Design review of a minibinder for a bacterial MerR-type helix-turn-helix protein

Target, a bacterial HTH MerR-type domain-containing protein: MSEASPALMRIGALADKAGRTQRTLHFYEELGLLTPVGRTKGGFRLYDQDSLLRIHWISRLQDLGFSLPEIKVFLEELRSAQSAPEMMLSLQGFYAQKLEETRTQLLRLQALDVELNGALHYLAGCRTCAPATEKSACPTCEEGEHADSHAPPLVAAVHDAHPSPES

Starting design, an 81-residue minibinder: HFDPEARSRDLVDQRYRLWPLMSDATLQELDDTLSAMQDLIDDIDAKGSGASDEDRREFERTFLALADRAAAIIEDVLAAQ

The two are predicted to dock like this:
Amino acid sequence: MSEASPALMRIGALADKAGRTQRTLHFYEELGLLTPVGRTKGGFRLYDQDSLLRIHWISRLQDLGFSLPEIKVFLEELRSAQSAPEMMLSLQGFYAQKLEETRTQLLRLQALDVELNGALHYLAGCRTCAPATEKSACPTCEEGEHADSHAPPLVAAVHDAHPSPES
Amino acid sequence: HFDPEARSRDLVDQRYRLWPLMSDATLQELDDTLSAMQDLIDDIDAKGSGASDEDRREFERTFLALADRAAAIIEDVLAAQ
């Protein structure tokens, strides 16, 4: 047996080394993502270095936006893989799907960034609006820089939520 | 009759079944008690045939007190349901 063989750990020591709570590790175990490797004579579940590596990997995947159900399904696929090429293809598909989802979200956030910048730019022109200006004048505002542009969608939407009464 | 490993295993199994019903403080108190029981088992095992009669009586008395404490914690958790 090699020297410095990793000691078996109880759940408290495993949680401390993993930087996770015991409740998180219990949840992993109930989902089948973590499995003890043995028991003490008194019945405590024991975990090894491979348990710690698995927790770090699951934690990393969660940080990258994978849900625990996604991780669980994928681990079942890895378990059923019959060869190294089959396993690597499953891993590629798992990561490629998340990359595509991530790229789609990035495009949505970029479009939101443009919309917010446009709305804030338009609203910067409202700093010089006369204090007596009625809210009913805002949809057709022709003051200063607004005379050459329409209110962007985020600004225009406010008037749908606060209809001007007729007087 | 006295079977400390079986008693500890039963209480630890209940701890692993019932943890969702416990606060973090209750779970910590139970784990401290169960860990002390495991330490006693390890200590008496390390002495092996070298354990005196007094060692065995002290082990039994201390172990049963801890087991009663662990059982009481579990009973309180179950009664609160």
């Amino acid at each position: 047996m090699s020297e410095a063989s990793p000691a078996l750990m109880r759940i408290g020591a495993l949680a401390d080394k993993a930087g996770r709570t015991q409740r998180t590790l219990h949840f992993y175990e109930e989902l089948g993502l973590l499995t003890p490797v043995g028991r003490t004579k008194g019945g405590f579940r024991l975990y090894d270095q491979d348990s710690l590596l698995r927790i770090h990997w699951i934690s990393r995947l969660q940080d990258l936006g994978f849900s625990l159900p996604e991780i669980k399904v994928f681990l079942e696929e890895l378990r059923s893989a019959q060869s190294a090429p089959e396993m690597m293809l499953s891993l590629q598909g798992f990561y490629a799907q998340k990359l595509e989802e991530t790229r789609t979200q990035l495009l949505r956030l970029q479009a939101l960034d443009v919309e917010l910048n446009g709305a804030l730019h338009y609203l910067a022109g409202c700093r010089t609006c006369a204090p007596a200006t009625e809210k009913s004048a805002c949809p057709t505002c022709e003051e200063g820089e607004h005379a050459d542009s329409h209110a962007p969608p985020l600004v225009a939407a406010v008037h749908d939520a606060h209809p001007s009464p007729e007087s | 009759h006295f079977d400390p490993e079986a008693r500890s295993r039963d209480l630890v199994d209940q701890r692993y079944r019932l943890w969702p019903l416990m606060s973090d403080a209750t779970l910590q108190e139970l784990d401290d008690t169960l860990s002390a029981m495991q330490d006693l088992i390890d200590d008496i095992d390390a002495k092996g045939s070298g354990a005196s009669d007094e060692d065995r009586r002290e082990f039994e008395r201390t172990f049963l007190a801890l087991a009663d404490r662990a059982a009481a914690i579990i009973e309180d958790v179950l009664a609160a349901q």

The site combined a helical face of the target, including Gln22, Arg23 and His26, with a strand-and-loop segment from Arg39 to Arg45 and the nearby Arg10. The binder lay against it mainly through its first two helices. None of these binders was made or assayed, and all structures and binding effects are predictions. Each mutant was compared with the working design, the best one up to that point.

1. Swapping valine 12 to tyrosine and tyrosine 16 to asparagine was predicted to be strongly unfavorable for binding. In the binder's first helix, Val12 had rested on the target's Gly43 and Phe44, and Tyr16 on its His26 and Arg45. The mutant could not be placed reliably. Crowding at 12 or loss of the ring at 16 could be responsible, but the pair did not separate them.

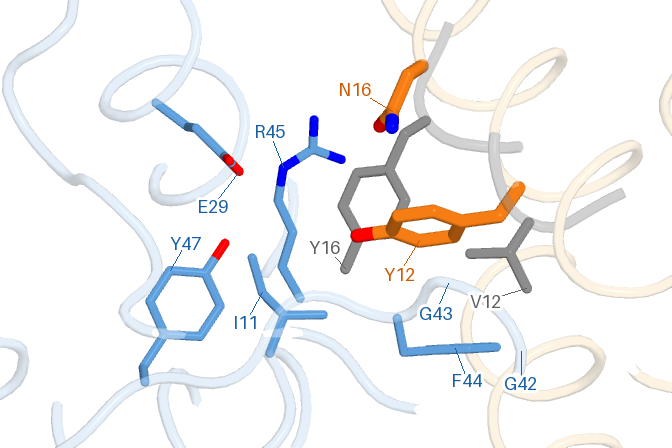
Valine 12 to tyrosine and tyrosine 16 to asparagine near target Gly43, Phe44 and Arg45, with old side chains gray, new ones orange and target residues blue. Dashes in these pictures mark polar contacts in a single prediction; the text goes by what most predictions agree on, which may be fewer bonds.

2. The short version for arginine 9 to valine: likely no change in binding. Valine at this first-helix position kept the backbone-to-backbone hydrogen bond and packing with the target's Gly42, losing only contact with Gly43. Since that bond needs no particular side chain, the arginine seemed dispensable here. The swap was not kept.

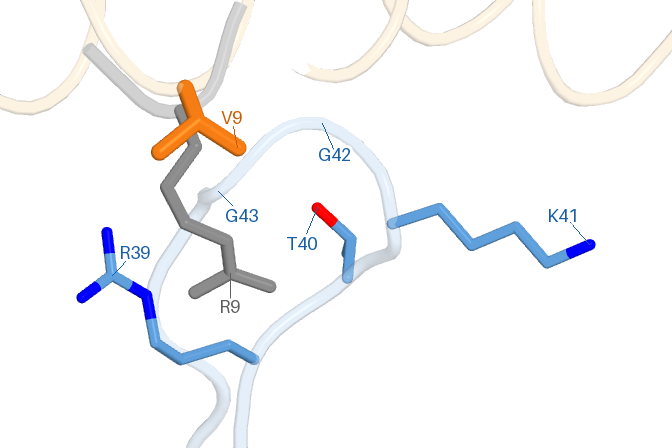
Arginine 9 to valine beside target Lys41, Gly42 and Gly43.

3. Isoleucine 41 to valine was likely detrimental to binding, relative to the working design. Ile41, in the binder's second helix, had only grazed the target's Lys41 and Gly42, and the shorter valine made no lasting contact. So faint an interaction hardly explained the loss, although isoleucine may also have supported the binder's own packing.

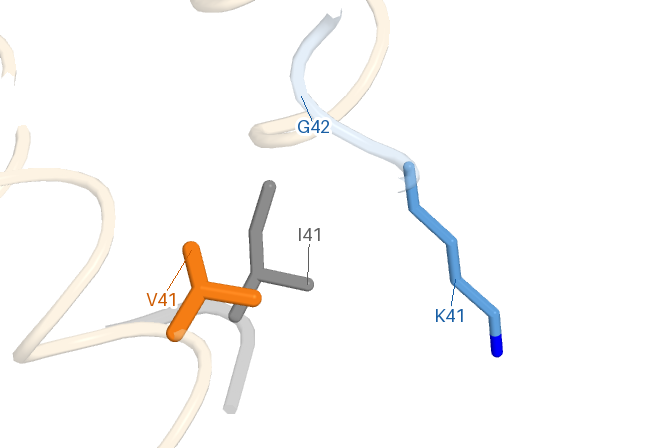
Isoleucine 41 to valine near target Lys41 and Gly42.

4. Under serine 8 to proline, predicted binding was much worse. The binder's Ser8 had sat against the target's Gly42 and hydrogen-bonded to its backbone, whereas the mutant had no dependable bound arrangement. Proline lacks both the hydroxyl and a backbone NH, so it probably removed that bond while distorting the first helix.

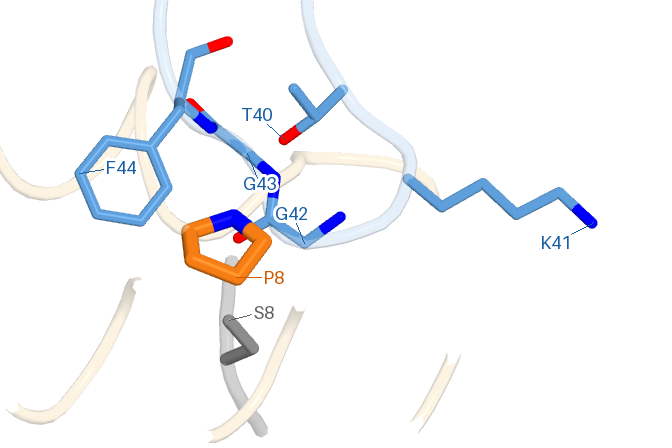
Serine 8 to proline near target Lys41, Gly42 and Gly43, with the mutant laid onto the earlier design's pose.

5. Given arginine 9 to glutamine, the binder was expected to bind no differently. Gln9 retained the backbone bond and packing with the target's Gly42, let go of Gly43, and added a hydrogen bond to the backbone of Lys41. As with valine, the preserved main-chain contact seemed sufficient in this setting. The starting sequence remained the working design.

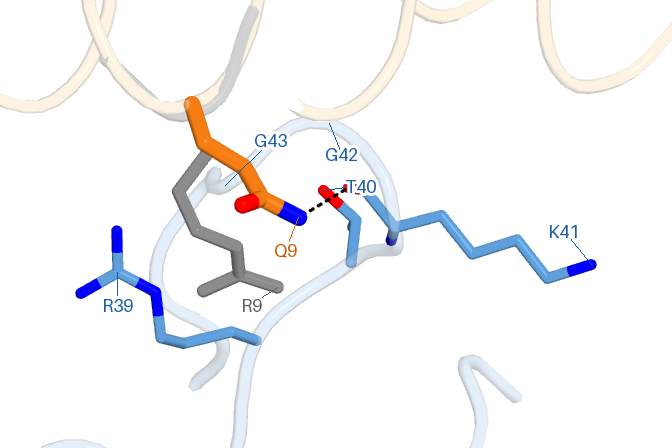
Arginine 9 to glutamine beside target Lys41, Gly42 and Gly43.

6. For alanine 46 to glutamate, the predicted binding verdict was neutral. Neither residue at this second-helix position held any steady contact with the target, so the added charge apparently had no partner. The binder's Gln38 stopped packing against target Arg10, at no evident cost. Alanine stayed.

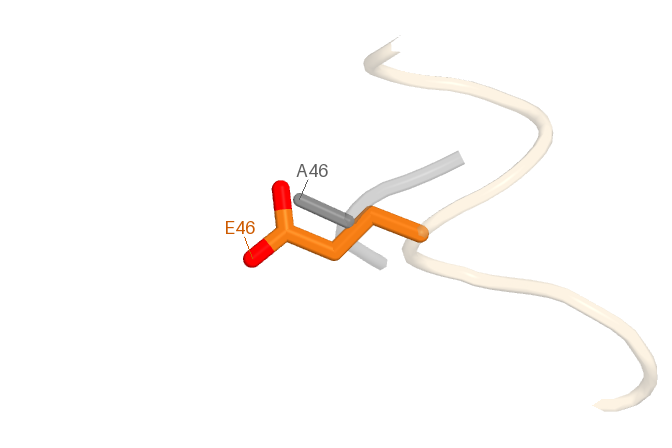
Alanine 46 to glutamate, with no target residue close enough to be drawn.

7. Tyrosine 16 to tryptophan was predicted to be favorable for binding. The new side chain kept tyrosine's contacts with the target's His26 and Arg45 and also reached Ile11. The larger indole ring plausibly covered more nonpolar surface while still offering an aromatic face to histidine and arginine. The binder's Asp13 also gained a salt bridge to target Arg45. This mutant became the working design.

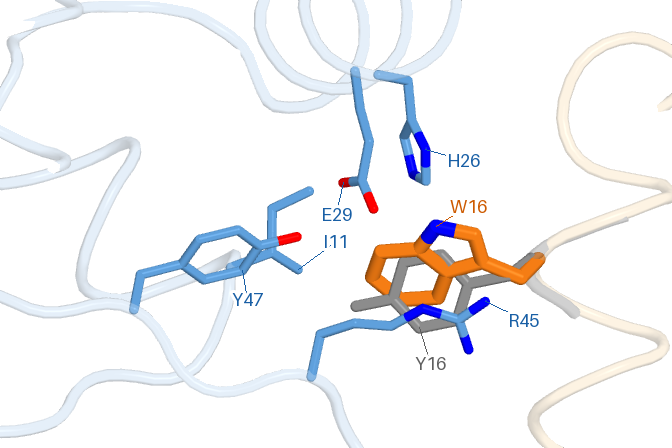
Tyrosine 16 to tryptophan among target Ile11, His26 and Arg45.

8. In short, aspartate 31 to tyrosine meant likely much worse binding. Asp31, in the binder's second helix, had only brushed the target's Gln22, yet its replacement left the complex without a trustworthy model. The old contact did not account for so large an effect. A bulky ring may simply not have fitted there.

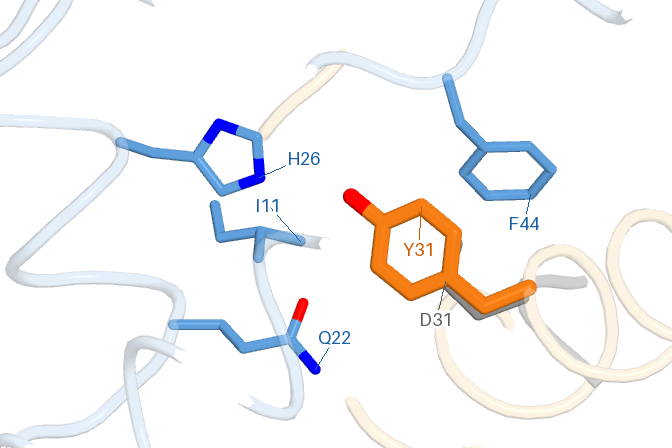
Aspartate 31 to tyrosine near target Gln22, His26 and Phe44, with the mutant laid onto the earlier design's pose.

9. Aspartate 13 to lysine was likely very detrimental to binding, compared with the working design. From the first helix, Asp13 had formed salt bridges with the target's Arg39 and Arg45. No convincing complex emerged with lysine, presumably because reversing the charge turned attraction to those arginines into repulsion.

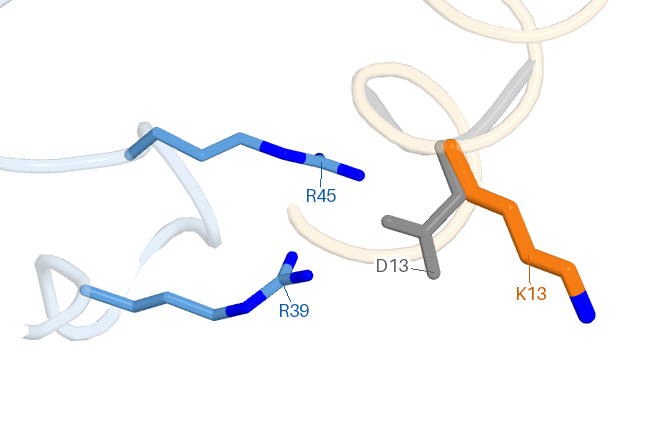
Aspartate 13 to lysine near target Arg39 and Arg45, with the mutant laid onto the earlier design's pose.

10. Under glutamine 38 to aspartate together with serine 52 to threonine, modelled binding was better. In the second helix, Asp38 preserved glutamine's hydrogen bonds to the target's Thr40 and Gly42 backbone, along with its packing on Thr40 and Phe44. It added packing and a salt bridge with target Arg10, while the binder's Asp13 lost its bridge to Arg45. Binder position 52, in a loop, had no stable target contact before or after. The new charge pair was the more plausible cause, but neither swap was tested alone. Both entered the working design.

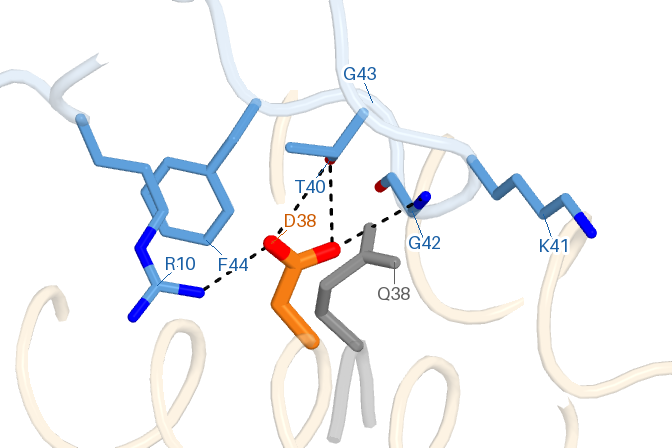
Glutamine 38 to aspartate among target Arg10, Thr40, Gly42 and Phe44.

11. Given tryptophan 16 to tyrosine and serine 35 to asparagine, the binder was expected to bind worse. Tyr16 kept the target's His26 and Arg45 but traded Ile11 for Phe44. In the second helix, Ser35 had hydrogen-bonded through its backbone to target Arg10; Asn35 also bonded to Arg10 and leaned on Phe44. Elsewhere, binder Ile41 met target Lys41, and binder Asp31 left target Gln22. Mutant 7 suggested that giving up tryptophan contributed, while asparagine's share remained unknown.

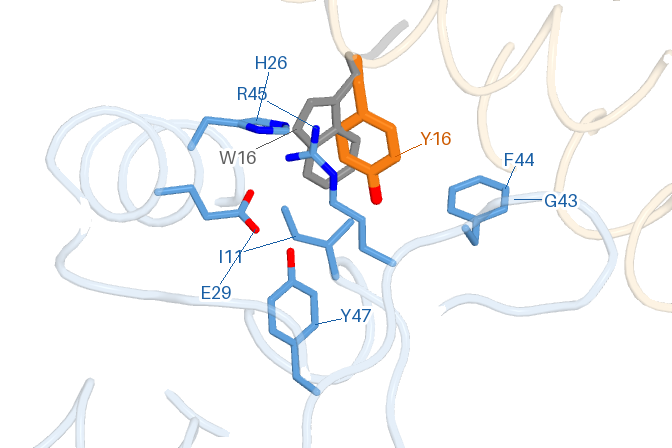
Tryptophan 16 to tyrosine among target Ile11, His26, Phe44 and Arg45.

12. For arginine 9 to glutamine, now on the updated working design, the predicted verdict was unfavorable. Both side chains allowed hydrogen bonds to the backbones of target Lys41 and Gly42, but glutamine again lost Gly43. The binder's Asp31, Ser35 and Asp38 also lost contacts with the target's Gln22, Arg10 and Phe44, respectively. New links from binder Asp13 to target Arg39 and from binder Ile41 to target Lys41 evidently did not compensate. Because this swap had been neutral earlier, its cost seemed to depend on the surrounding sequence, perhaps through a shift in how the binder sat.

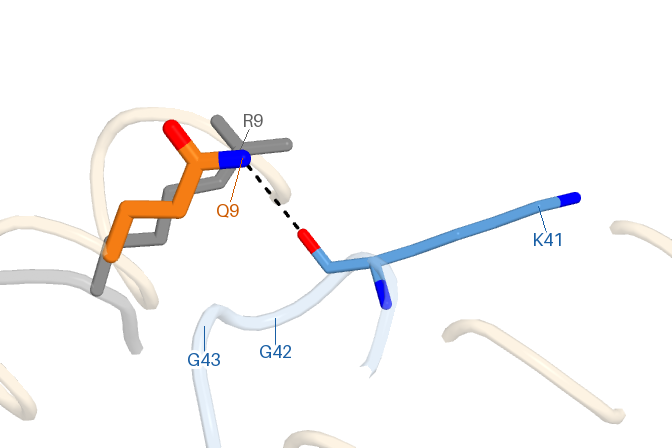
Arginine 9 to glutamine beside target Lys41, Gly42 and Gly43.

13. Aspartate 39 to arginine was predicted to be strongly unfavorable for binding. The binder's Asp39, next to Asp38 in the second helix, had made a salt bridge with the target's Arg10. The mutant's position on the target was unresolved. Setting one arginine against another probably disrupted the acidic patch that held Arg10.

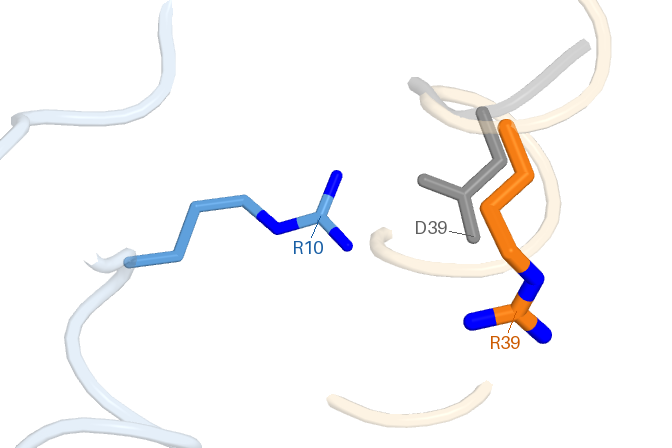
Aspartate 39 to arginine near target Arg10, with the mutant laid onto the earlier design's pose.

14. The short version for leucine 34 to lysine: likely far worse binding. Leu34, in the binder's second helix, had packed against the target's Phe44, and lysine yielded no reliable complex. The swap presumably replaced a good hydrophobic match with a charge that was costly to bury, especially in such a basic site.

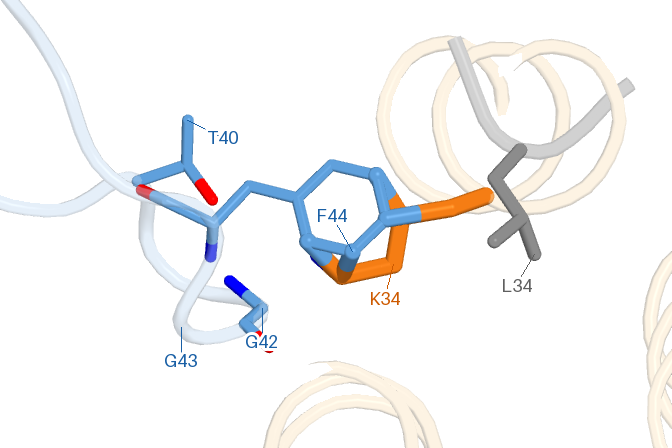
Leucine 34 to lysine near target Thr40, Gly43 and Phe44.

15. Relative to the working design, leucine 27 to phenylalanine was likely very detrimental to binding. Early in the second helix, Leu27 had lightly touched the target's Gln22, Arg23 and His26. Phenylalanine packed against Gln22, but binder Arg15 lost its hydrogen bonds to Gln22 and His26, and binder Asp31 lost its bond to Gln22. The ring appeared to displace this polar network. Gains from binder Asp13 to target Arg39 and from the binder's Trp19 backbone to target Arg23 did not offset the loss.

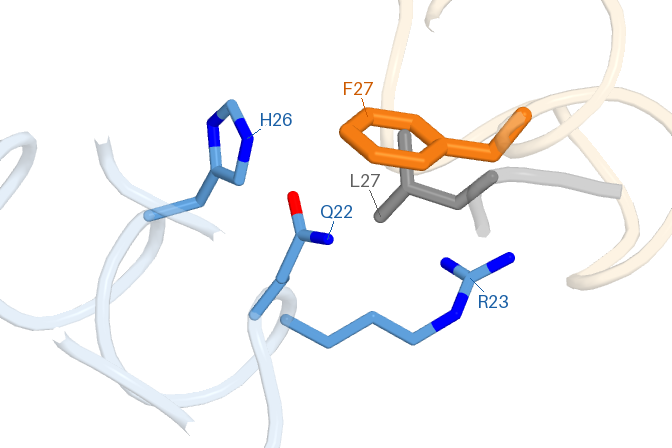
Leucine 27 to phenylalanine beside target Gln22, Arg23 and His26.

16. Under serine 35 to tyrosine, predicted binding was essentially unaffected. In place of serine's backbone bond to target Arg10, tyrosine packed against Arg10 and Phe44 and hydrogen-bonded to the backbone of target Gly12. However, binder Asp31 lost contact with target Gln22, and binder Asp38 stopped packing on Arg10. Gains and losses seemed to cancel, and serine stayed.

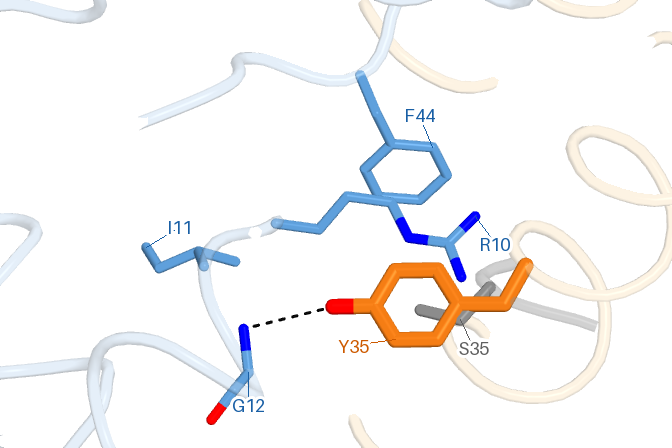
Serine 35 to tyrosine among target Arg10, Gly12 and Phe44.

17. Given arginine 15 to tyrosine, the binder was expected to bind better. From the first helix, Tyr15 preserved the hydrogen bonds to the target's Gln22 and His26 and added packing against His26. It plausibly did the same polar job with a more rigid, uncharged side chain. Binder Leu27 also settled against target Arg23. The gain came despite lost hydrogen bonds from binder Asp31, Ser35 and Asp38 to the target's Gln22, Arg10 and Gly42, respectively. The swap was kept.

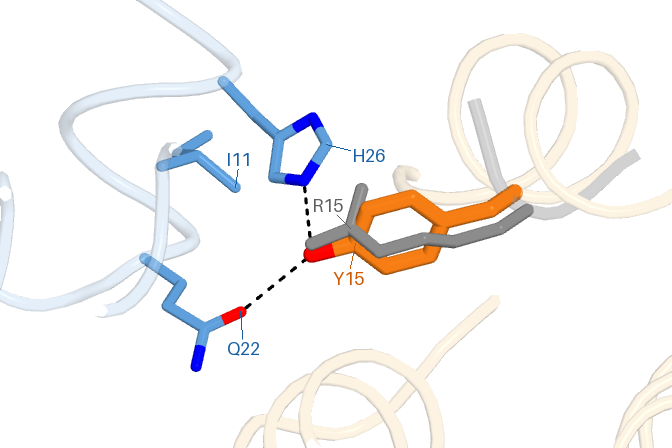
Arginine 15 to tyrosine beside target Ile11, Gln22 and His26.

Mutant 17 was the best design overall, with a confidently modelled interface and far better predicted binding than the start. It carried arginine 15 to tyrosine, tyrosine 16 to tryptophan, glutamine 38 to aspartate and serine 52 to threonine.

Final design: HFDPEARSRDLVDQYWRLWPLMSDATLQELDDTLSAMDDLIDDIDAKGSGATDEDRREFERTFLALADRAAAIIEDVLAAQ

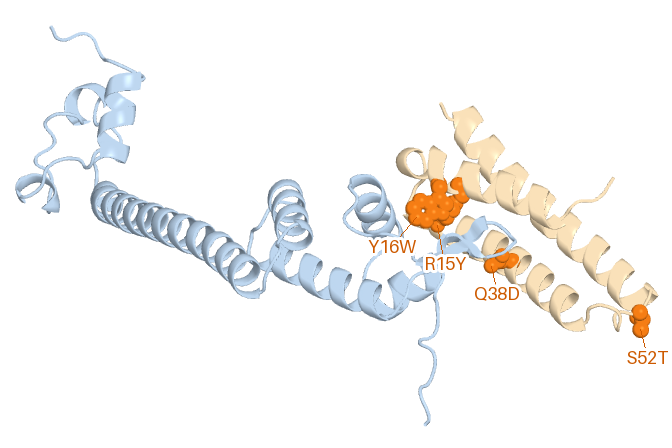
The whole final complex, with the target pale blue, the binder pale orange and side chains that differ from the start as orange spheres.

The predictions favored aromatic residues on the binder's first helix around the target's His26. Position 15 did best with a ring that could also hydrogen-bond to target Gln22 and His26, and position 16 with a tryptophan spanning target Ile11, His26, Glu29 and Arg45. The binder's Trp19, never varied, covered target His26 and Phe27. Nonpolar Val12 and Leu34 rested on target Phe44, while Ser8 and the backbone of Arg9 held target Gly42.

The models also favored acidic residues facing the target's basic ones: binder Asp38 and Asp39 at Arg10, and the untested Asp24 and Asp45 at Arg23 and Lys41. They disfavored positive charge at binder positions 13, 34 and 39, even though Asp13's salt bridges were absent from the final model. They also argued against proline at 8, bulky rings at 27 and 31, shortening Ile41, and replacing Arg9 with glutamine in the later design. Extra contacts alone were no guarantee, and the predicted gains came from swaps that kept their position's main interactions while adding to them.